# Interface mutations in a minibinder against a bacterial LysR-type protein

The starting design was a 77-residue minibinder, modelled with its first helix and first strand lying against a bacterial HTH LysR-type domain-containing protein. Nothing was tested experimentally; all structures and effects on binding were computed.

Target sequence: MDWLKLPPLNGLRAFSVVAETGSYTLAAQKLNVTHAAVSQQVRRLEEHLGVALAVRSGRGIELTAEGASLARDLDIGFATIGRGVERLTEIVENRPVQVTMSPAFAVEWLLPRMAEFQHEYPDITLMLNPTAEVVELKPGGIDVAIRYRDKRRPVAGVQPLLLSDMVVIGAPELVAGRDLSNPASLMDLPWLQELGTNEASEWFTFHGVIPDRRLTVHHMPGNLIMDAVRRGDGITYTSRAFFREEIEQGRMIELFSEKLFGIYFVETRAGAQRPAVKAFLKWLRAQAETVTV

Starting design: MKKIKGFDELKQLILSSTLEVFINIKSRPLPDGSKLQFVDVNLYDPNSPSDIPLESYEFVYLIRDGKYAEAWMRKVN

Folding the sequences together gives this model.
């Protein structure tokens, strides 16, 4: 590395925070300096590099192509530096372990286990971000993502956290009085499906059924599907664990099942994880090993 | 704060919200060996860079012998 050609680290840091927050004002707050100081540091960095990195877009900022490329590299670089410093100064910075997962996983699996986690690790604070969206693992943000994949769509190089039975499920009032024993018959019912997925067509294809124009699929945020299926708005493909009691009590009807087709796995940022994150991951894997799905 | 049962109100808040949900969880030991678990729920406009939540809720769970015993909640804003 040629240290003399490297721009001032303060400028690189200021730009990295501006890129992360999308706002000079928010970056100034995070760095505990004035807006003018952040703006000057970014402008000096652009002058040093001979390229624009960020431009104004509405009330926020937009990165240039060069800015986006540099921000990505700085995210990795500063995260590595930050983890190294955190290993030495963990006691001083008691930052929460930040975890993202689907709303259903949060309420049906993770939240009921939080008392045990807090008992075992009383000094670790958690911040949960239950969302239907796939959140990026940016430095200073989410530490752990609990992702889901169907067995039909494998993800290379990941170690499973939890395997789950998957079911096609519907409300009694929607499915009663119908002969739904043949997979093809489910094309006559509306399907509820998470935005950005092809679960319905993949399910039919797996069962040797070519989806046709009768198939009605309603795409919605995953956090809304649970209530919609209970209302009888359609059928859905989901984890049996999320509806186990309701299925047992006959309040929801399991139409088909796929044994252990649900794969939950963990993603983290590259590199070493700080001790609190390691503790959470260890606890999480231990909990998953004790569950019969 | 009003007394609540179990996780029903927290679950409904997570499952029914169209806002971006962030939940902070921490605990505080009590002298008798029990614990208070604090669950702060902040709901944000997904289309705004503001770090001021539109709605905030505080949940408090009493944990006795590793099990949830009592719970309370309130809306903060």
């Amino acid at each position: 590395m040629d240290w003399l050609k490297l721009p001032p680290l303060n400028g690189l840091r200021a730009f990295s925070v501006v890129a992360e927050t999308g706002s000079y004002t928010l970056a100034a707050q995070k760095l505990n300096v004035t807006h003018a100081a952040v703006s000057q540091q970014v402008r000096r960095l652009e002058e040093h590099l001979g390229v624009a990195l960020a431009v104004r877009s509405g009330r926020g900022i937009e990165l240039t192509a060069e800015g986006a490329s540099l921000a990505r590299d700085l995210d990795i670089g500063f995260a590595t530096i930050g983890r190294g410093v955190e290993r030495l100064t963990e006691i001083v910075e008691n930052r929460p372990v930040q975890v993202t997962m689907s709303p259903a996983f949060a309420v049906e699996w993770l939240l009921p286990r939080m008392a045990e986690f807090q008992h075992e690790y009383p000094d670790i604070t958690l911040m949960l971000n239950p969302t239907a969206e796939v959140v990026e693992l940016k430095p200073g943000g989410i530490d752990v993502a609990i992702r889901y994949r169907d067995k039909r769509r494998p993800v290379a190089g990941v170690q499973p956290l939890l395997l789950s039975d998957m079911v096609v499920i519907g409300a009694p009032e929607l499915v009663a009085g119908r002969d739904l024993s043949n997979p093809a018959s489910l094309m006559d019912l509306p399907w509820l499906q998470e935005l950005g997925t092809n679960e319905a067509s993949e399910w039919f294809t797996f069962h040797g059924v070519i989806p046709d124009r009768r198939l009605t699929v309603h795409h919605m945020p995953g956090n809304l599907i649970m209530d919609a299926v209970r209302r009888g708005d359609g059928i859905t493909y989901t984890s049996r664990a999320f509806f186990r009691e309701e299925i047992e009590q006959g309040r929801m009807i399991e139409l088909f099942s796929e044994k252990l087709f649900g794969i939950y796995f963990v993603e983290t940022r590259a590199g070493a994880q700080r001790p609190a994150v390691k503790a959470f991951l260890k606890w999480l894997r231990a909990q998953a090993e004790t569950v019969t799905v | 704060m009003k007394k609540i049962k179990g996780f029903d109100e927290l679950k409904q808040l997570i499952l029914s919200s169209t806002l971006e949900v962030f939940i902070n969880i921490k605990s505080r030991p009590l002298p008798d060996g029990s614990k208070l678990q604090f669950v702060d729920v902040n709901l944000y406009d997904p289309n705004s860079p503001s770090d001021i939540p539109l709605e905030s809720y505080e949940f408090v769970y009493l944990i006795r012998d590793g099990k949830y015993a009592e719970a309370w909640m309130r809306k903060v804003n």

The binder's first strand paired with a target strand, with backbone hydrogen bonds joining Ile23 to target Leu128 and Ile25 to target Leu126. Leu10, Lys11, Ile14 and Leu15 of the binder's helix covered a nonpolar patch formed by target Pro103, Val107, Leu111 and Pro130. Binder Ile63 and Tyr68 rested on target Ala115.

Each variant was made from the best design so far, called the template, and compared with it. All mutations were in the binder, and residues numbered above 77 belong to the target.

## 1. S27N

Ser27, in the first strand, touched target Gln118 and hydrogen-bonded to it. Asparagine left predicted binding essentially unchanged. It kept the contact without the hydrogen bond, suggesting that this bond contributed little. The template was retained.

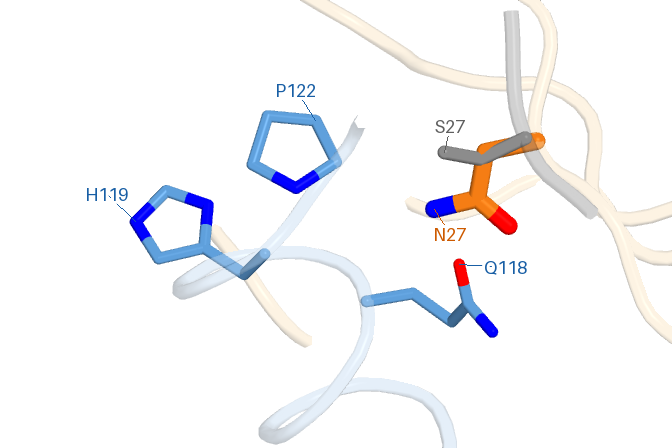
S27N near target Gln118, His119 and Pro122, with the old side chain gray, the new one orange and target residues blue. In every panel, a dashed line is a polar contact in that particular model; the discussion ignores those that don't recur across predictions.

## 2. L10F

Leu10, in the helix, lay against target Leu111. Phenylalanine was disfavored by the calculation and was not kept. The ring reached Val107 as well as Leu111, while binder Lys11 gained a salt bridge to Glu108 and Lys35 met His119. These gains did not explain the result, although the rigid ring may have fitted less comfortably than leucine.

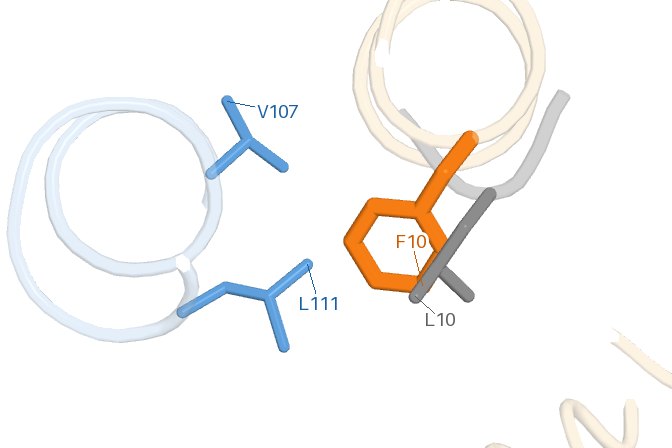
L10F beside target Val107 and Leu111.

## 3. N24H/S27A

In the first strand, Asn24 contacted target Met127, and Ser27 hydrogen-bonded to Gln118. Together, the mutations were predicted to stabilize the complex, and the variant became the template. His24 and Ala27 kept the same neighbors, but the Ser27 hydrogen bond was lost, as was one from binder Lys35 to the Gln118 backbone. The contacts offered no clear reason for the gain, and neither mutation could be credited alone.

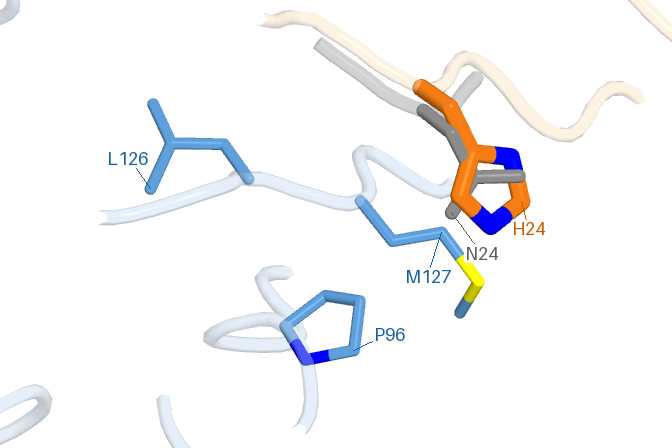
N24H with target Pro96, Leu126 and Met127.

## 4. F7V/K11F/I25F

Phe7, in a loop, touched target Pro112. Lys11 lay on Val107 and, in this template, formed a salt bridge with Glu108, while the Ile25 side chain met Met114 and Leu128. The combination was predicted to impair binding and was dropped.

Both new phenylalanines made broader contacts, and the backbone bond at position 25 survived. However, Val7 had no lasting contact, the salt bridge disappeared, binder Leu10 left Leu111, and Ile14 and Leu15 left Pro103. The added bulk may have displaced the helix.

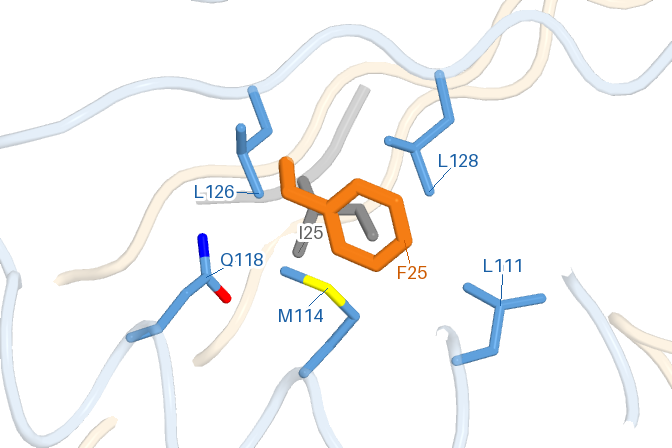
I25F among target Leu111, Met114, Gln118, Leu126 and Leu128.

## 5. S17T/H24G/P49D

The backbone of loop residue Ser17 hydrogen-bonded to target Asn223, His24 touched Met127, and Pro49, in another loop, had no persistent target contact. The calculation was indifferent to this variant, so the template stood. Thr17 preserved the backbone bond, Asp49 remained unengaged, and Gly24 only grazed Leu126 and Met127. The side chain at position 24 thus appeared dispensable, unless the other mutations compensated.

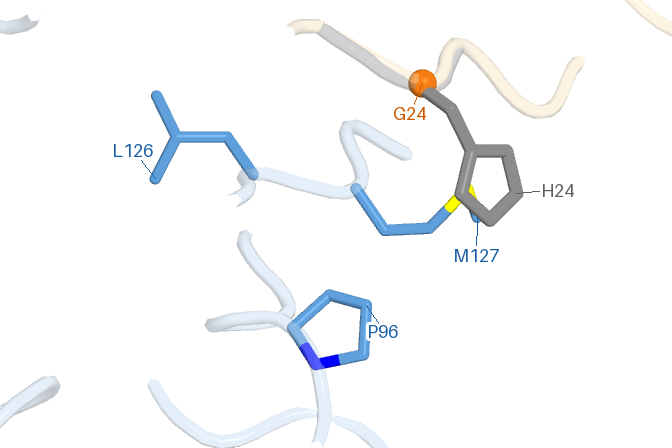
H24G with target Pro96, Leu126 and Met127.

## 6. F7Q

Phe7 rested on target Pro112 from the loop preceding the binder's helix. Glutamine was predicted to improve binding and was carried forward. It lay against Leu111 and hydrogen-bonded to that residue's backbone, while binder Lys35 gained contact with Pro122. Either the new interactions or the replacement of a bulky ring with a more flexible side chain could have helped.

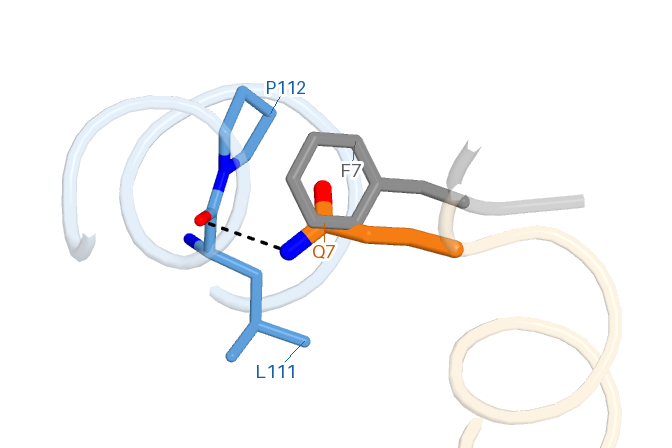
F7Q beside target Leu111 and Pro112.

## 7. F22W/H24Y

Phe22, in the first strand, covered target Met127 and Asn129, and His24 also touched Met127. Enlarging both rings had little effect on predicted binding, and the template was unchanged. Trp22 extended to Leu128 and Ile142, while Tyr24 stayed on Met127. This face of the paired strands seemed to have room for larger residues without requiring them.

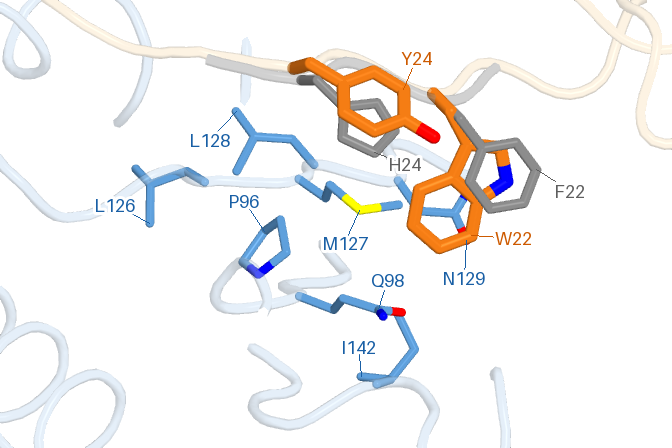
F22W/H24Y with target Pro96, Gln98, Leu126, Met127, Leu128, Asn129 and Ile142.

## 8. F22L

Phe22, over target Met127 and Asn129, was next mutated alone. Leucine was neither favored nor disfavored by the calculation and was not adopted. It touched the same residues, implying that an aliphatic side chain could serve as well as an aromatic one.

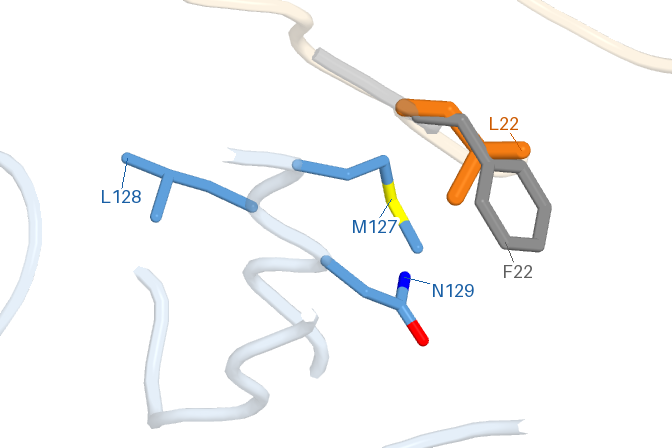
F22L against target Met127, Leu128 and Asn129.

## 9. L15E/K67A

Leu15, in the helix, sat on target Pro103 and Val107, whereas Lys67, in the fourth strand, only brushed Ala115. The pair was predicted to destabilize the complex severely and was rejected. The binder could not be placed reliably, so no new contacts could be assigned. The cost of burying a charged glutamate against nonpolar residues was a likely cause, although K67A may have contributed.

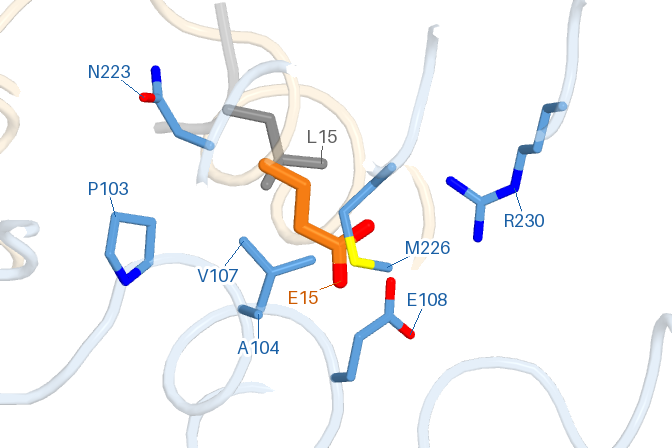
L15E superimposed on the template's pose, with target Pro103, Ala104, Val107, Glu108, Asn223, Met226 and Arg230.

## 10. Q7L

Gln7 contacted target Leu111 and hydrogen-bonded to its backbone. With leucine, the computed stability of the complex was about the same, and the template kept glutamine. Leu7 touched Pro112 instead and made no hydrogen bond. The earlier gain from F7Q therefore probably owed more to removing phenylalanine than to forming that bond.

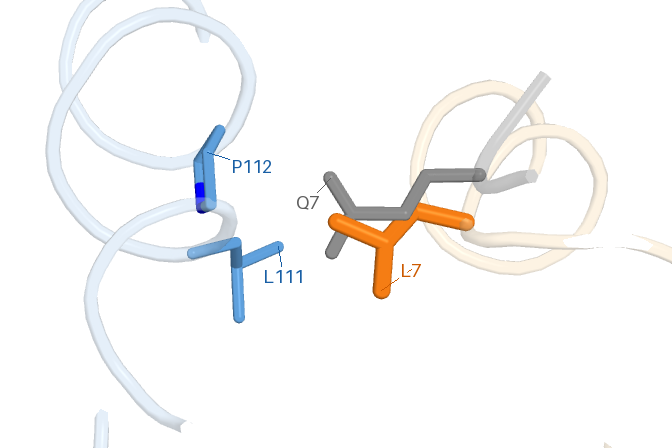
Q7L beside target Leu111 and Pro112.

## 11. Q7L/Q37L

This variant replaced both Gln7, on target Leu111, and Gln37, which met Gln118 from the second strand. Predicted binding hardly moved, leaving the template in place. Leu7 again touched Pro112, and Leu37 stayed against Gln118. Binder Tyr68 gained contact with Pro112 but lost its hydrogen bond to the Ala115 backbone, and a bond from the Ala27 backbone to Gln118 also disappeared. Nonpolar contact may have offset these losses.

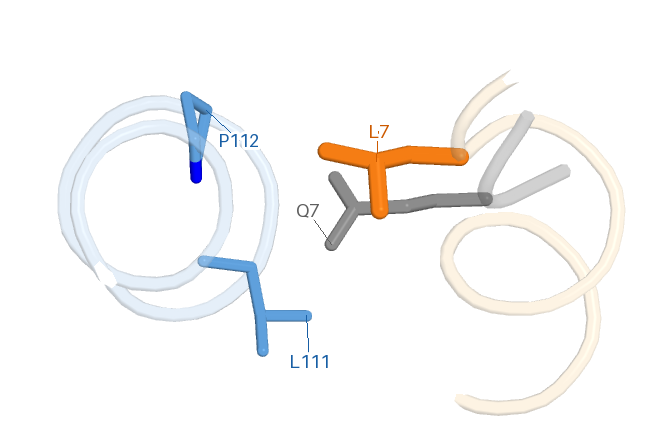
The Q7L mutation of Q7L/Q37L, with target Leu111 and Pro112.

## 12. S17T/F22W/G66A

Ser17 bonded through its backbone to target Asn223, Phe22 covered Met127 and Asn129, and loop residue Gly66 scarcely reached Ala115, Glu116 and His119. The calculation favored the combination, which became the template.

Thr17 kept the backbone bond, Trp22 added Leu128 and Ile142, and Ala66 settled against Glu116 and His119. Elsewhere, binder His24 reached Thr125, and Gln37 gained a hydrogen bond to Gln118 as Ala27 lost one. Because S17T and F22W had appeared in neutral variants, the alanine methyl group was a plausible contributor, but G66A was never examined alone.

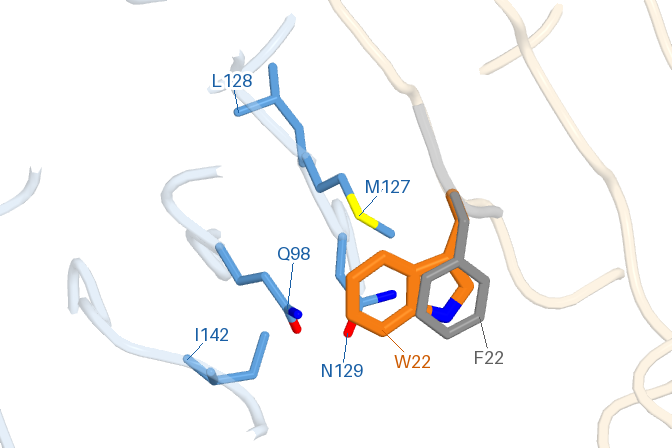
F22W with target Gln98, Met127, Leu128, Asn129 and Ile142.

## 13. H24N/Y68F

His24 touched target Thr125 and Met127. Tyr68, in the fourth strand, lay on Ala115 and hydrogen-bonded to the backbones of Leu111 and Ala115. The variant was predicted to bind about as well as the template and was not carried forward. Asn24 made only marginal contact, binder Trp22 lost Leu128, and Phe68 rested on Met114 and Ala115 without hydrogen bonds. The ring at position 68 may have mattered more than its hydroxyl.

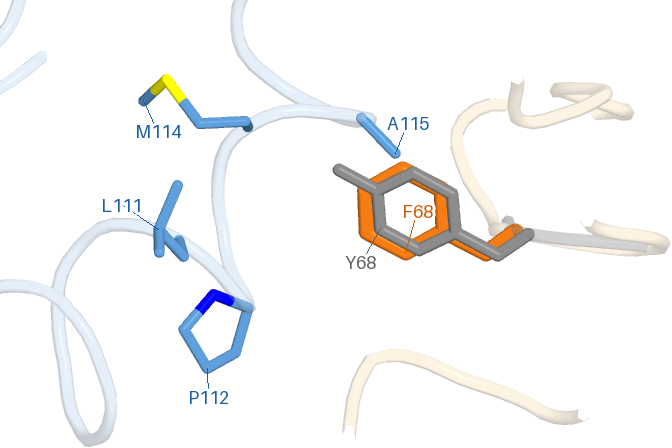
Y68F near target Leu111, Pro112, Met114 and Ala115.

## 14. S16Q/K67H

Ser16, at the end of the helix, made glancing contact with target Asn223 and Leu224, as Lys67 did with Ala115. These mutations were strongly disfavored by the calculation, and the template was retained. No dependable binding arrangement emerged. Glutamine may have crowded the target near Asn223, but both severely disfavored variants also replaced Lys67, whose sparse contacts would not explain so large an effect.

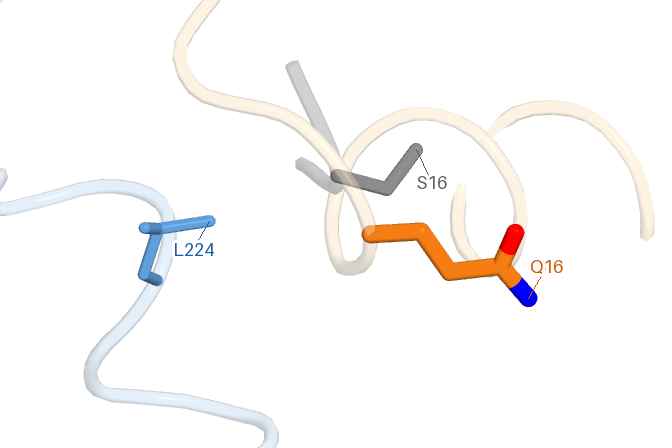
S16Q superimposed on the template's pose, beside target Leu224.

## Final design and interface preferences

The best design was variant 12, carrying F7Q/S17T/F22W/N24H/S27A/G66A relative to the start. It was predicted to bind far better than the starting design, and its interface was modelled with confidence.

Final design: MKKIKGQDELKQLILSTTLEVWIHIKARPLPDGSKLQFVDVNLYDPNSPSDIPLESYEFVYLIRDAKYAEAWMRKVN

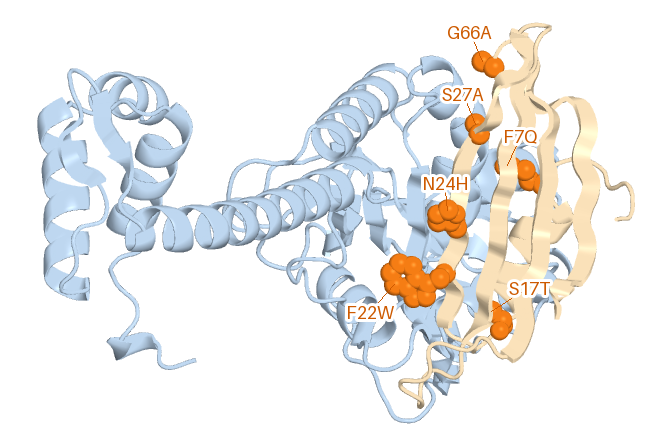
The final complex, with the target pale blue, the binder pale orange and side chains that differ from the start as orange spheres.

The predictions favored a binder that paired Ile23 and Ile25 with target Leu128 and Leu126 and covered the patch around Val107 with aliphatic side chains at positions 10, 14 and 15. The backbones of binder residues 14, 15 and 17 held target Asn223, and Gln12 hydrogen-bonded to Asp227. Alanines at positions 27 and 66 suited the target surface from Glu116 to His119, although each arrived with other mutations.

Position 7 did better with glutamine or leucine than with phenylalanine. Position 22 accepted leucine or an aromatic residue, position 68 accepted tyrosine or phenylalanine, and position 24 was broadly tolerant. The predictions argued against phenylalanine at position 10 and, from combined mutations only, against added aromatic bulk at 11 and 25, negative charge at 15, a longer side chain at 16 and replacement of Lys67.